The target is an RNA 2',3'-cyclic phosphodiesterase from Dactylosporangium: MRLFIAAYLPEEAERHFAAMVGTLAVARPMPEGQSLRLVPAAQWHMTLAFIGDVEDERRDDAVEVLEALPQIVPRVRIRGGGRFGRGKFTTLVAKVDGDVAPLGDAVRKLLKKRKLPFDHRPLQPHVTIARPGDRLPGADLAADLEVLRAYEGPEWPVDDVRLMKSELGPRPTYEMLATTREPR

The starting design is a 69-residue minibinder: RSFEEVQKLMQKLFEQADSGDDVLDAAAELITEQFGFGGDDDDDDDDENDKFFKRLEKFYEKLLKKRKR

A model of the two together, with the target as the first chain:
């Protein structure tokens, strides 16, 4: 199974961000079944640690990481955005502003303690919006990048941290295995 | 290194997928999900990113040539 740990947006921040995303050229309905790979709002997330492929028997160890996570609740906001990649790999992202590093470090420390694999590269907090590649006309891409650069969303506390299982491919799927958020 | 991981994914998916866009999108997802993202204003990062993506595009074109007959 392919695993990652991510923070999710609360309803107010998601709604504010969705209003901005809805103004983007990348969010237009595409004719003829074409896709700019717009990420559905329910799937917007900020990755804290990428675990990658592990044996199914490691699932409970990963759940325990989430259960053991200390109460580190940074306040963040989506602020600015831009492009990652070039040409056929162009990806539109929003940047997340706030001191996420203590939370990310805590997650990675617990993963290491349980001998779970994870990506060691420094965290660069972001939310992926779309993966248009080279299918979006250049003028439209430039306009969307301008909107992203100017965006500033509401502040929220990072209190919804999830262990996620993902499937890559043409229609990626995400399954929540655990969350730090208490049910009501 | 990250290039080899992306390269392996692209090759595996290219053998199974009907669409080249699906391969490219899965590679982009792996890159953004696993590597994070620097600021779009960094000049030094821009040069290294350009080299990385140019290598990936060349590899993808090689895969296409093996299939297009």
């Amino acid at each position: 199974m392919r695993l990652f740990i991510a923070a999710y947006l609360p309803e107010e921040a998601e709604r504010h961000f969705a209003a901005m995303v809805g103004t983007l050229a990348v969010a237009r309905p595409m004719p003829e079944g074409q896709s700019l790979r717009l990420v559905p709002a329910a799937q917007w997330h900020m990755t804290l640690a990428f675990i990658g492929d592990v044996e199914d028997e490691r699932r409970d160890d990963a759940v325990e990481v989430l259960e053991a996570l200390p109460q580190i609740v940074p306040r963040v906001r989506i602020r600015g955005g831009g492009r990652f990649g070039r040409g056929k790999f162009t990806t539109l992202v929003a940047k997340v502003d706030g001191d996420v590093a203590p939370l990310g470090d805590a997650v990675r420390k617990l993963l290491k303690k349980r001998k779970l694999p994870f990506d060691h590269r420094p965290l660069q907090p972001h939310v992926t919006i779309a993966r248009p590649g080279d299918r979006l006309p250049g003028a439209d891409l430039a306009a969307d990048l301008e909107v992203l650069r100017a965006y500033e969303g509401p502040e929220w506390p990072v209190d919804d941290v999830r262990l996620m299982k993902s499937e890559l491919g043409p229609r990626p799927t995400y399954e929540m295995l655990a969350t730090t958020r208490e049910p009501r | 290194r990250s290039f080899e991981e992306v390269q392996k994914l692209m090759q595996k998916l290219f053998e199974q997928a009907d669409s080249g866009d699906d391969v490219l999108d899965a590679a982009a997802e792996l890159i953004t999900e696993q590597f994070g993202f620097g600021g779009d204003d960094d000049d030094d990062d821009d040069d290294e990113n350009d080299k990385f993506f140019k290598r990936l595009e060349k590899f993808y074109e090689k895969l296409l040539k093996k299939r297009k007959r």

The site mixes positive side chains, including the target's R2, R37, R86, K88 and R135, with greasy ones such as F50, F84, F89 and L168. The binder meets it mainly through its second and third helices. Mutated residues always belong to the binder, and their contact partners to the target. All structures and binding effects here are computed, not measured.

We begin with I31L+D46E+E57Y+Y60F. I31 rests on F84, D46 grazes R86, Y60 lies against K88, and E57 touches F89 while hydrogen-bonding to the K88 backbone. This design is predicted to bind more weakly than the start. No reliable pose emerges, so contacts cannot explain why.

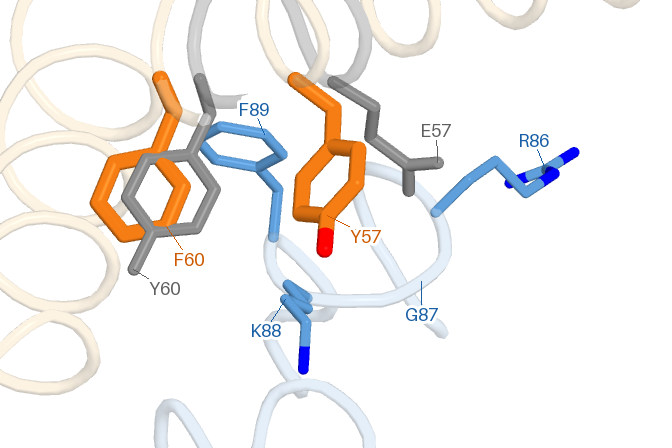
E57Y+Y60F near target R86, K88 and F89, with old side chains gray, new ones orange and target residues blue. Each close-up shows one of several predicted models, with close polar atoms joined by dashes; only those that persist from model to model count as bonds in the text.

Next is D22E+F35I+L56I. D22 pairs with R37 and touches P170, F35 leans on R121, and L56 meets F89. The mutations are predicted to destabilize the complex. Conservative as they look, they leave the pose too uncertain to interpret, and we keep the start.

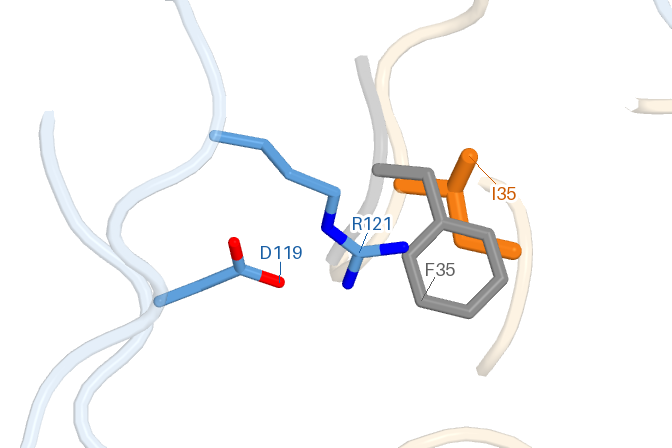
F35I near target D119 and R121.

In A27M+G39D+D41E, A27 sits against F89, G39 brushes K95, and D41 has no lasting partner. Tighter binding is predicted, making this the current lead. M27 stays on F89, E41 forms a salt bridge with K95, and D39 finds no steady contact. The longer acid's reach and methionine's larger greasy surface may both help, though neither is tested alone.

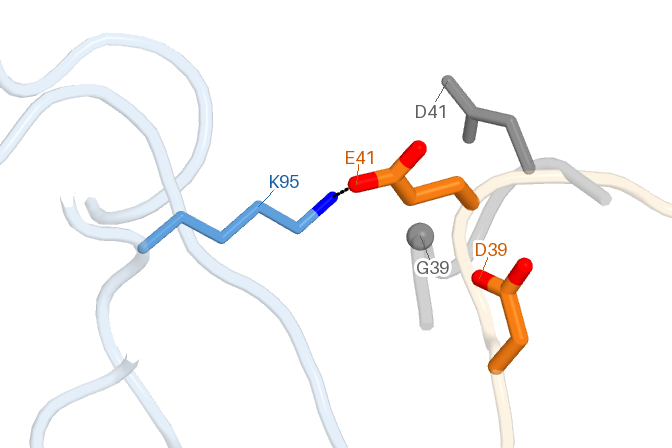
D41E+G39D near target K95.

On that background comes D22Q+L30F+F35L+G38R. D22 bridges to R37 and R171 beside P170, L30 touches L168, the F35 backbone bonds to R121, and G38 skims R83 and F84. The design is predicted to bind much more tightly and becomes the current lead. R38 now lies on F84, hydrogen-bonds to Q124 and pairs backbones with G85. F30 and L35 keep their predecessors' contacts, while Q22 keeps P170 without the salt bridges. Elsewhere, binder Q16 engages P170 and R171. Arginine, with a long stem and polar tip, plausibly suits this mixed patch, but the credit belongs to the whole set.

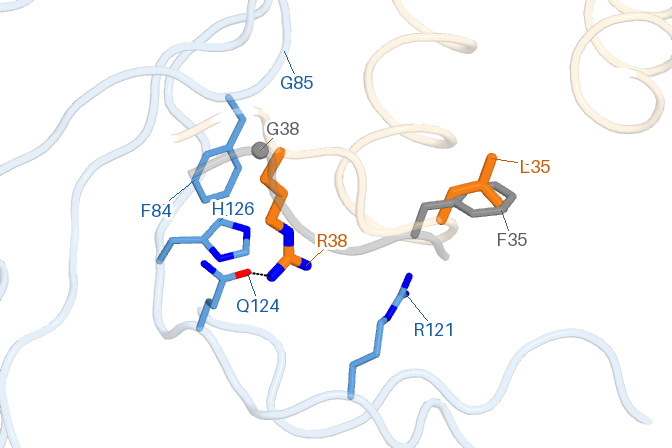
G38R+F35L near target F84, G85, R121 and Q124.

Now consider A28G+F30M+E57A+Y60F. A28 touches F89, F30 covers L168, and E57 and Y60 meet K88, with E57 also on F89. Predicted binding is weaker, so the lead stays. G28 leaves F89, M30 loses L168, and A57 loses the hydrogen bond, while F60 holds K88. Reduced packing is a likely cause, and glycine may also loosen the helix.

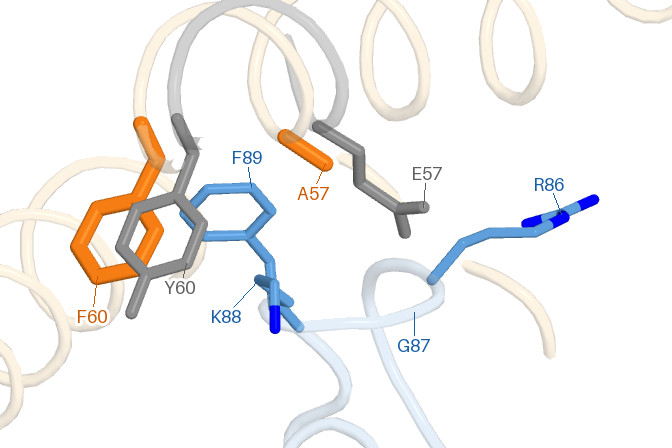
E57A+Y60F near target K88 and F89.

L13H+A17W+R38W+D39H changes two regions. L13 and A17 touch G169 and P170 respectively, R38 engages F84, G85 and Q124, and D39 now pairs with R86. The set is predicted to destabilize the complex greatly and is dropped. H13 disengages, W17 moves to L168 and G169, W38 spreads over F84, V93 and K95, and H39 bonds to the R83 backbone. The added greasy contact apparently cannot repay the lost polar bonds to Q124 and R86.

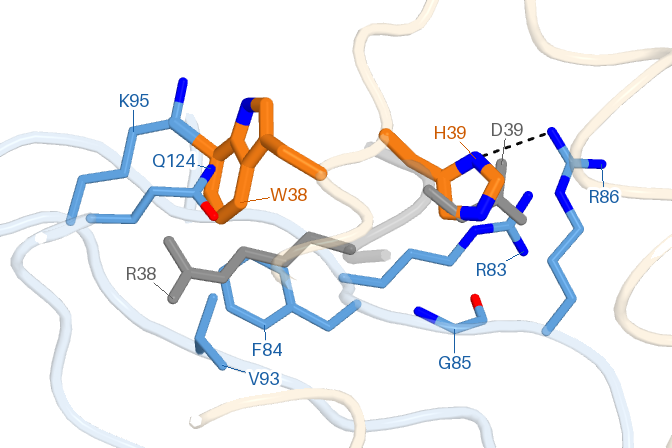
R38W+D39H near target R83, F84, R86 and Q124, with the old binder overlaid on the new pose.

We turn to T32I+Q34D+R55E+Y60F. T32 touches F84, Q34 meets F50 and bonds through its backbone to R121, R55 has no stable partner, and Y60 lies on K88. These mutations are predicted to stabilize the complex, and all pass into the current lead. D34 adds a salt bridge with R2, I32 offers F84 a fully nonpolar surface, and F60 stays on K88. E55 makes no steady contact but may suit the site's positive charge. Y60F also appeared in designs that lost ground, a reminder that a group's outcome says little about each member.

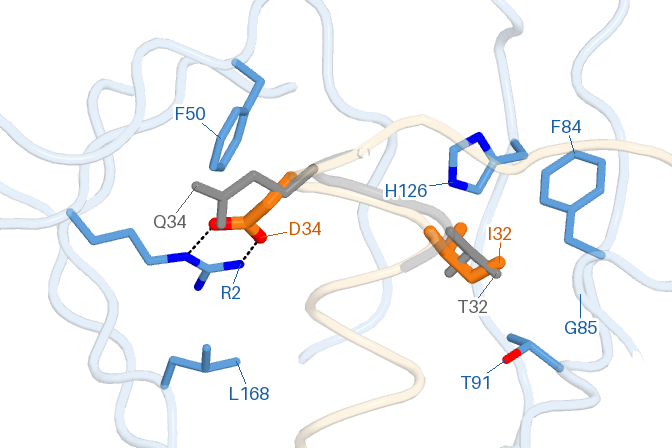
Q34D+T32I near target R2, F50 and F84.

With L13F+Q16K+F30W, the starting contacts are L13 on G169, Q16 on P170 and R171, and F30 on L168. The design is predicted to bind more weakly and is set aside. Those contacts survive, and F13 adds L168 and P170, but binder L9 loses L168 and binder E33 loses its bond to H126. Crowding by larger rings, or lysine near R171, could contribute, though the contacts give no clear answer.

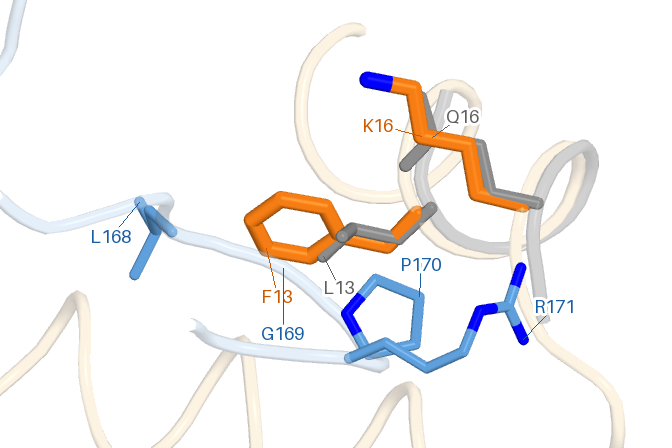
Q16K+L13F near target L168, G169, P170 and R171.

In D25E+F30L+I32M+G36A, D25 bridges to R37 and R135, F30 covers L168, I32 meets F84, and G36 grazes R121. Much weaker binding is predicted, leaving the lead unchanged. The pose shifts, E25 pairs with R131 instead, and L30 lets go of L168. M32 and A36 both touch F84, seemingly without compensating. Keeping a charge need not keep its partners, since side-chain length matters too.

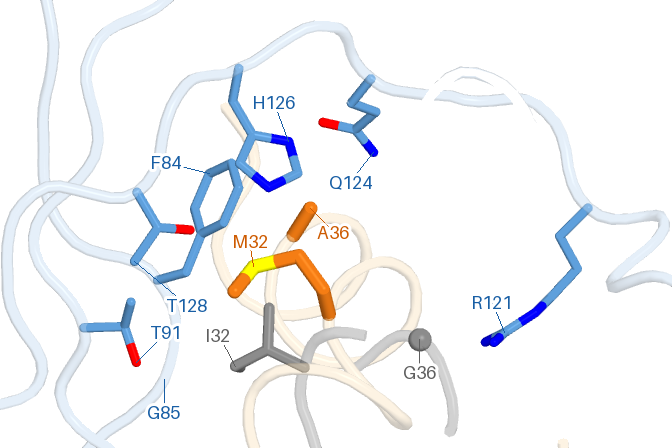
I32M+G36A near target F84, Q124 and H126.

Then comes D18Y+A28N+N49V. D18 pairs with R171, A28 sits on F89, and N49 brushes R86. A large destabilization is predicted, and we keep the lead. In a shifted pose, Y18 touches G169 without a salt bridge, N28 meets F89 and R131, and V49 has no steady partner. The binder's first helix loses contacts along L168 to P170. Removing the acid and placing a polar amide against F89 may both be costly.

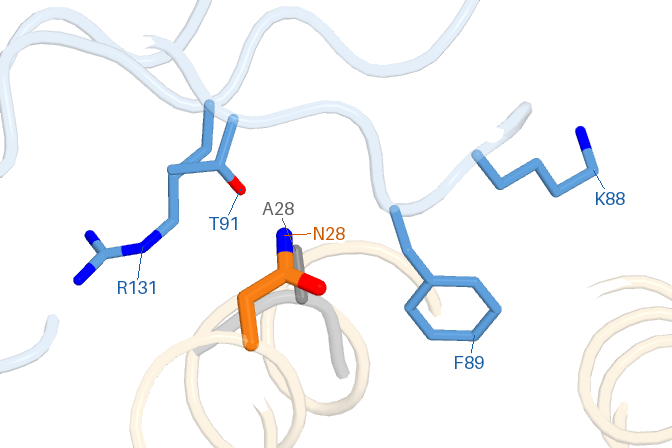
A28N near target F89 and R131.

Q16E+D21A+L24A+R38P alters Q16 at P170 and R171, D21 paired with R135, and L24 on K88 and F89. R38, in the current lead, touches F84, Q124 and H126 and pairs with D119. The design is predicted to bind more weakly and is not kept. E16 preserves its contacts, but A21 loses its salt bridge and A24 loses K88. P38 still meets F84 and Q124, yet has neither charge nor a backbone NH. The missing polar bonds probably contribute.

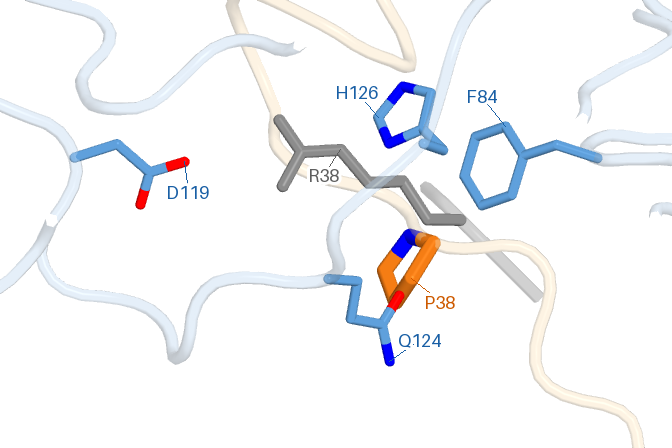
R38P near target F84, D119 and Q124.

For A17V+R38F+E57K, recall that A17 touches P170, R38 spans F84 and D119, and E57 bonds to the K88 backbone. The complex is predicted to be far less stable, so the lead holds. The binder shifts, V17 disengages, and K57 scarcely reaches K88 or F89. Like tryptophan, F38 spreads toward V93 and K95, and it cannot pair with D119. Reversing the charge beside K88 likely adds to the penalty.

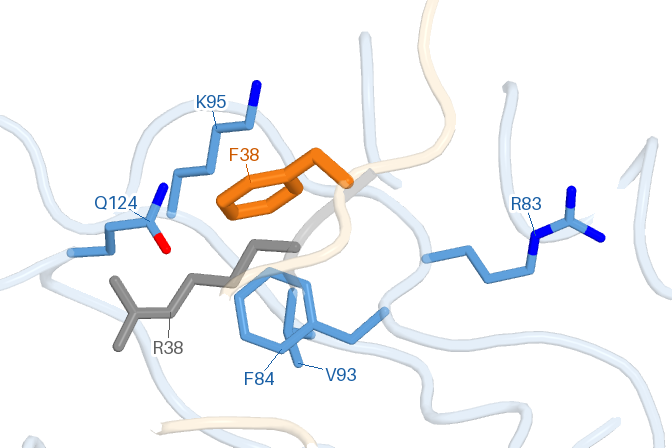
R38F near target F84, V93, K95 and Q124, with the old binder overlaid on the new pose.

Take Q22E+L24A+D46N+E61D. Q22 touches P170, L24 covers K88 and F89, the D46 backbone bonds to R86, and E61 pairs with K88. Binding is predicted to weaken, and the lead remains. E22 gains a salt bridge with R171 and D61 keeps K88, but A24 and N46 are left with glancing contacts. Both designs containing L24A fall back, suggesting that leucine's bulk is useful here.

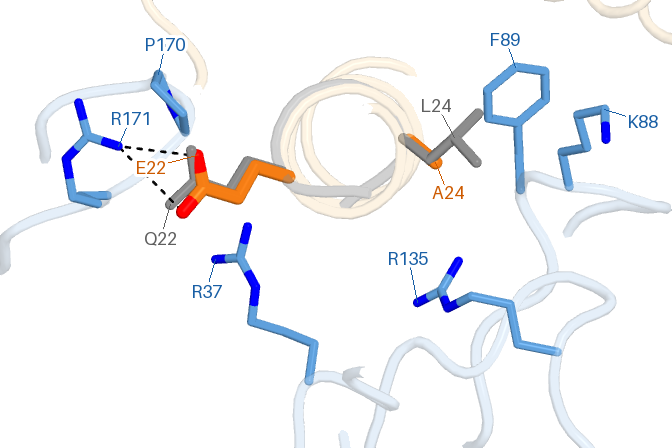
Q22E+L24A near target K88, F89, P170 and R171.

In D25K+F37Y+F53V+E57L, D25 pairs with R37 and R135, binder F37 skims F84 and G85, F53 covers G85, R86 and F89, and E57 meets K88 and F89. The design is predicted to bind much more weakly and is discarded. Y37 touches G85, V53 keeps only F89, and L57 packs without the hydrogen bond. K25 loses the salt bridges and puts positive charge beside arginine, a plausible source of repulsion.

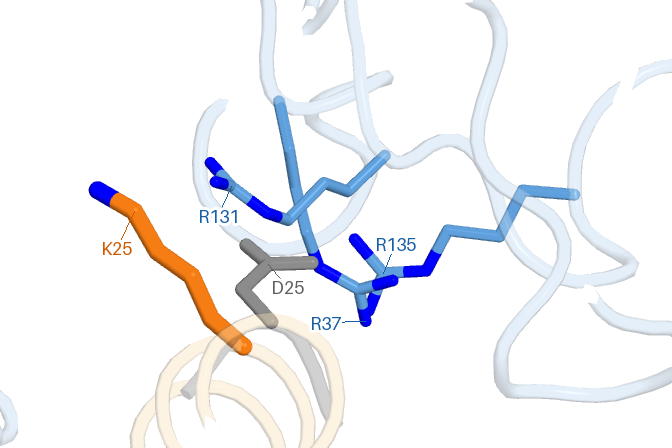
D25K near target R37, R131 and R135.

F30R+E33F+L35R+D40N changes F30 on L168, E33 bonded to H126, L35 with its backbone bond to R121, and D40 paired with K95. It is predicted to destabilize the complex strongly. The pose moves: R30 pairs with D119, F33 meets T47 and F50, R35 touches F84, and N40 all but leaves K95. Every one of these mutations makes the binder more positive, which probably suits this basic site poorly.

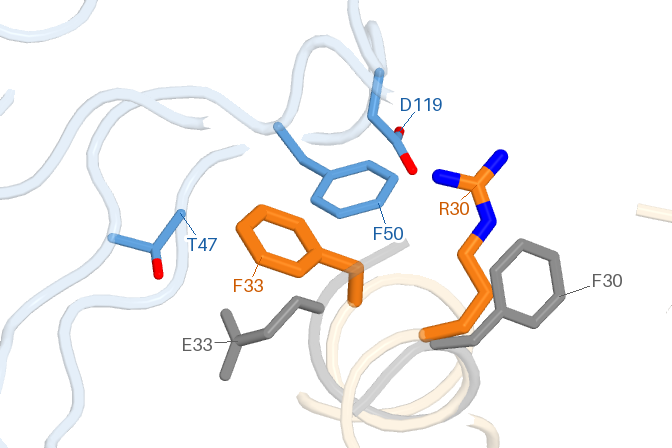
E33F+F30R near target T47, F50 and D119, with the old binder overlaid on the new pose.

The best design is therefore the lead that took in T32I+Q34D+R55E+Y60F, on top of A27M+G39D+D41E and D22Q+L30F+F35L+G38R. It is predicted to bind much more tightly than the start, with a confidently modelled interface: RSFEEVQKLMQKLFEQADSGDQVLDAMAEFIIEDLGFRDDEDDDDDDENDKFFKELEKFFEKLLKKRKR

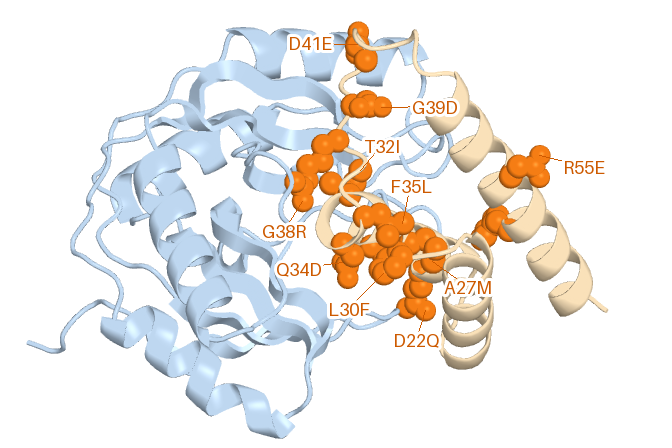
The whole final complex, with the target pale blue, the binder pale orange and side chains that differ from the start as orange spheres.

What does this target want? Since mutations came in groups, preferences at single positions are inferences. The predictions favor binder acids facing the target's positive residues: D18 at R171, D21 and D25 at R135, D25 also at R37, E29 and D34 at R2, D39 and D50 at R86, D40 at K95, and E61 at K88. They favor nonpolar binder side chains around target F89, namely L24, M27, A28, I31, F53 and L56, with I32 on target F84 and F30 on target L168. Binder E33 and E57 supply hydrogen bonds, while R38 combines packing on target F84 with a salt bridge to target D119.

On the binder, the predictions argue against aromatics or proline at 38, lengthening or reversing the acid at 25, shrinking 24 or 53, and replacing F30 or E57. Above all, they favor side chains that add contact while preserving the pose and the first helix's hold on the target's L168 to R171 loop.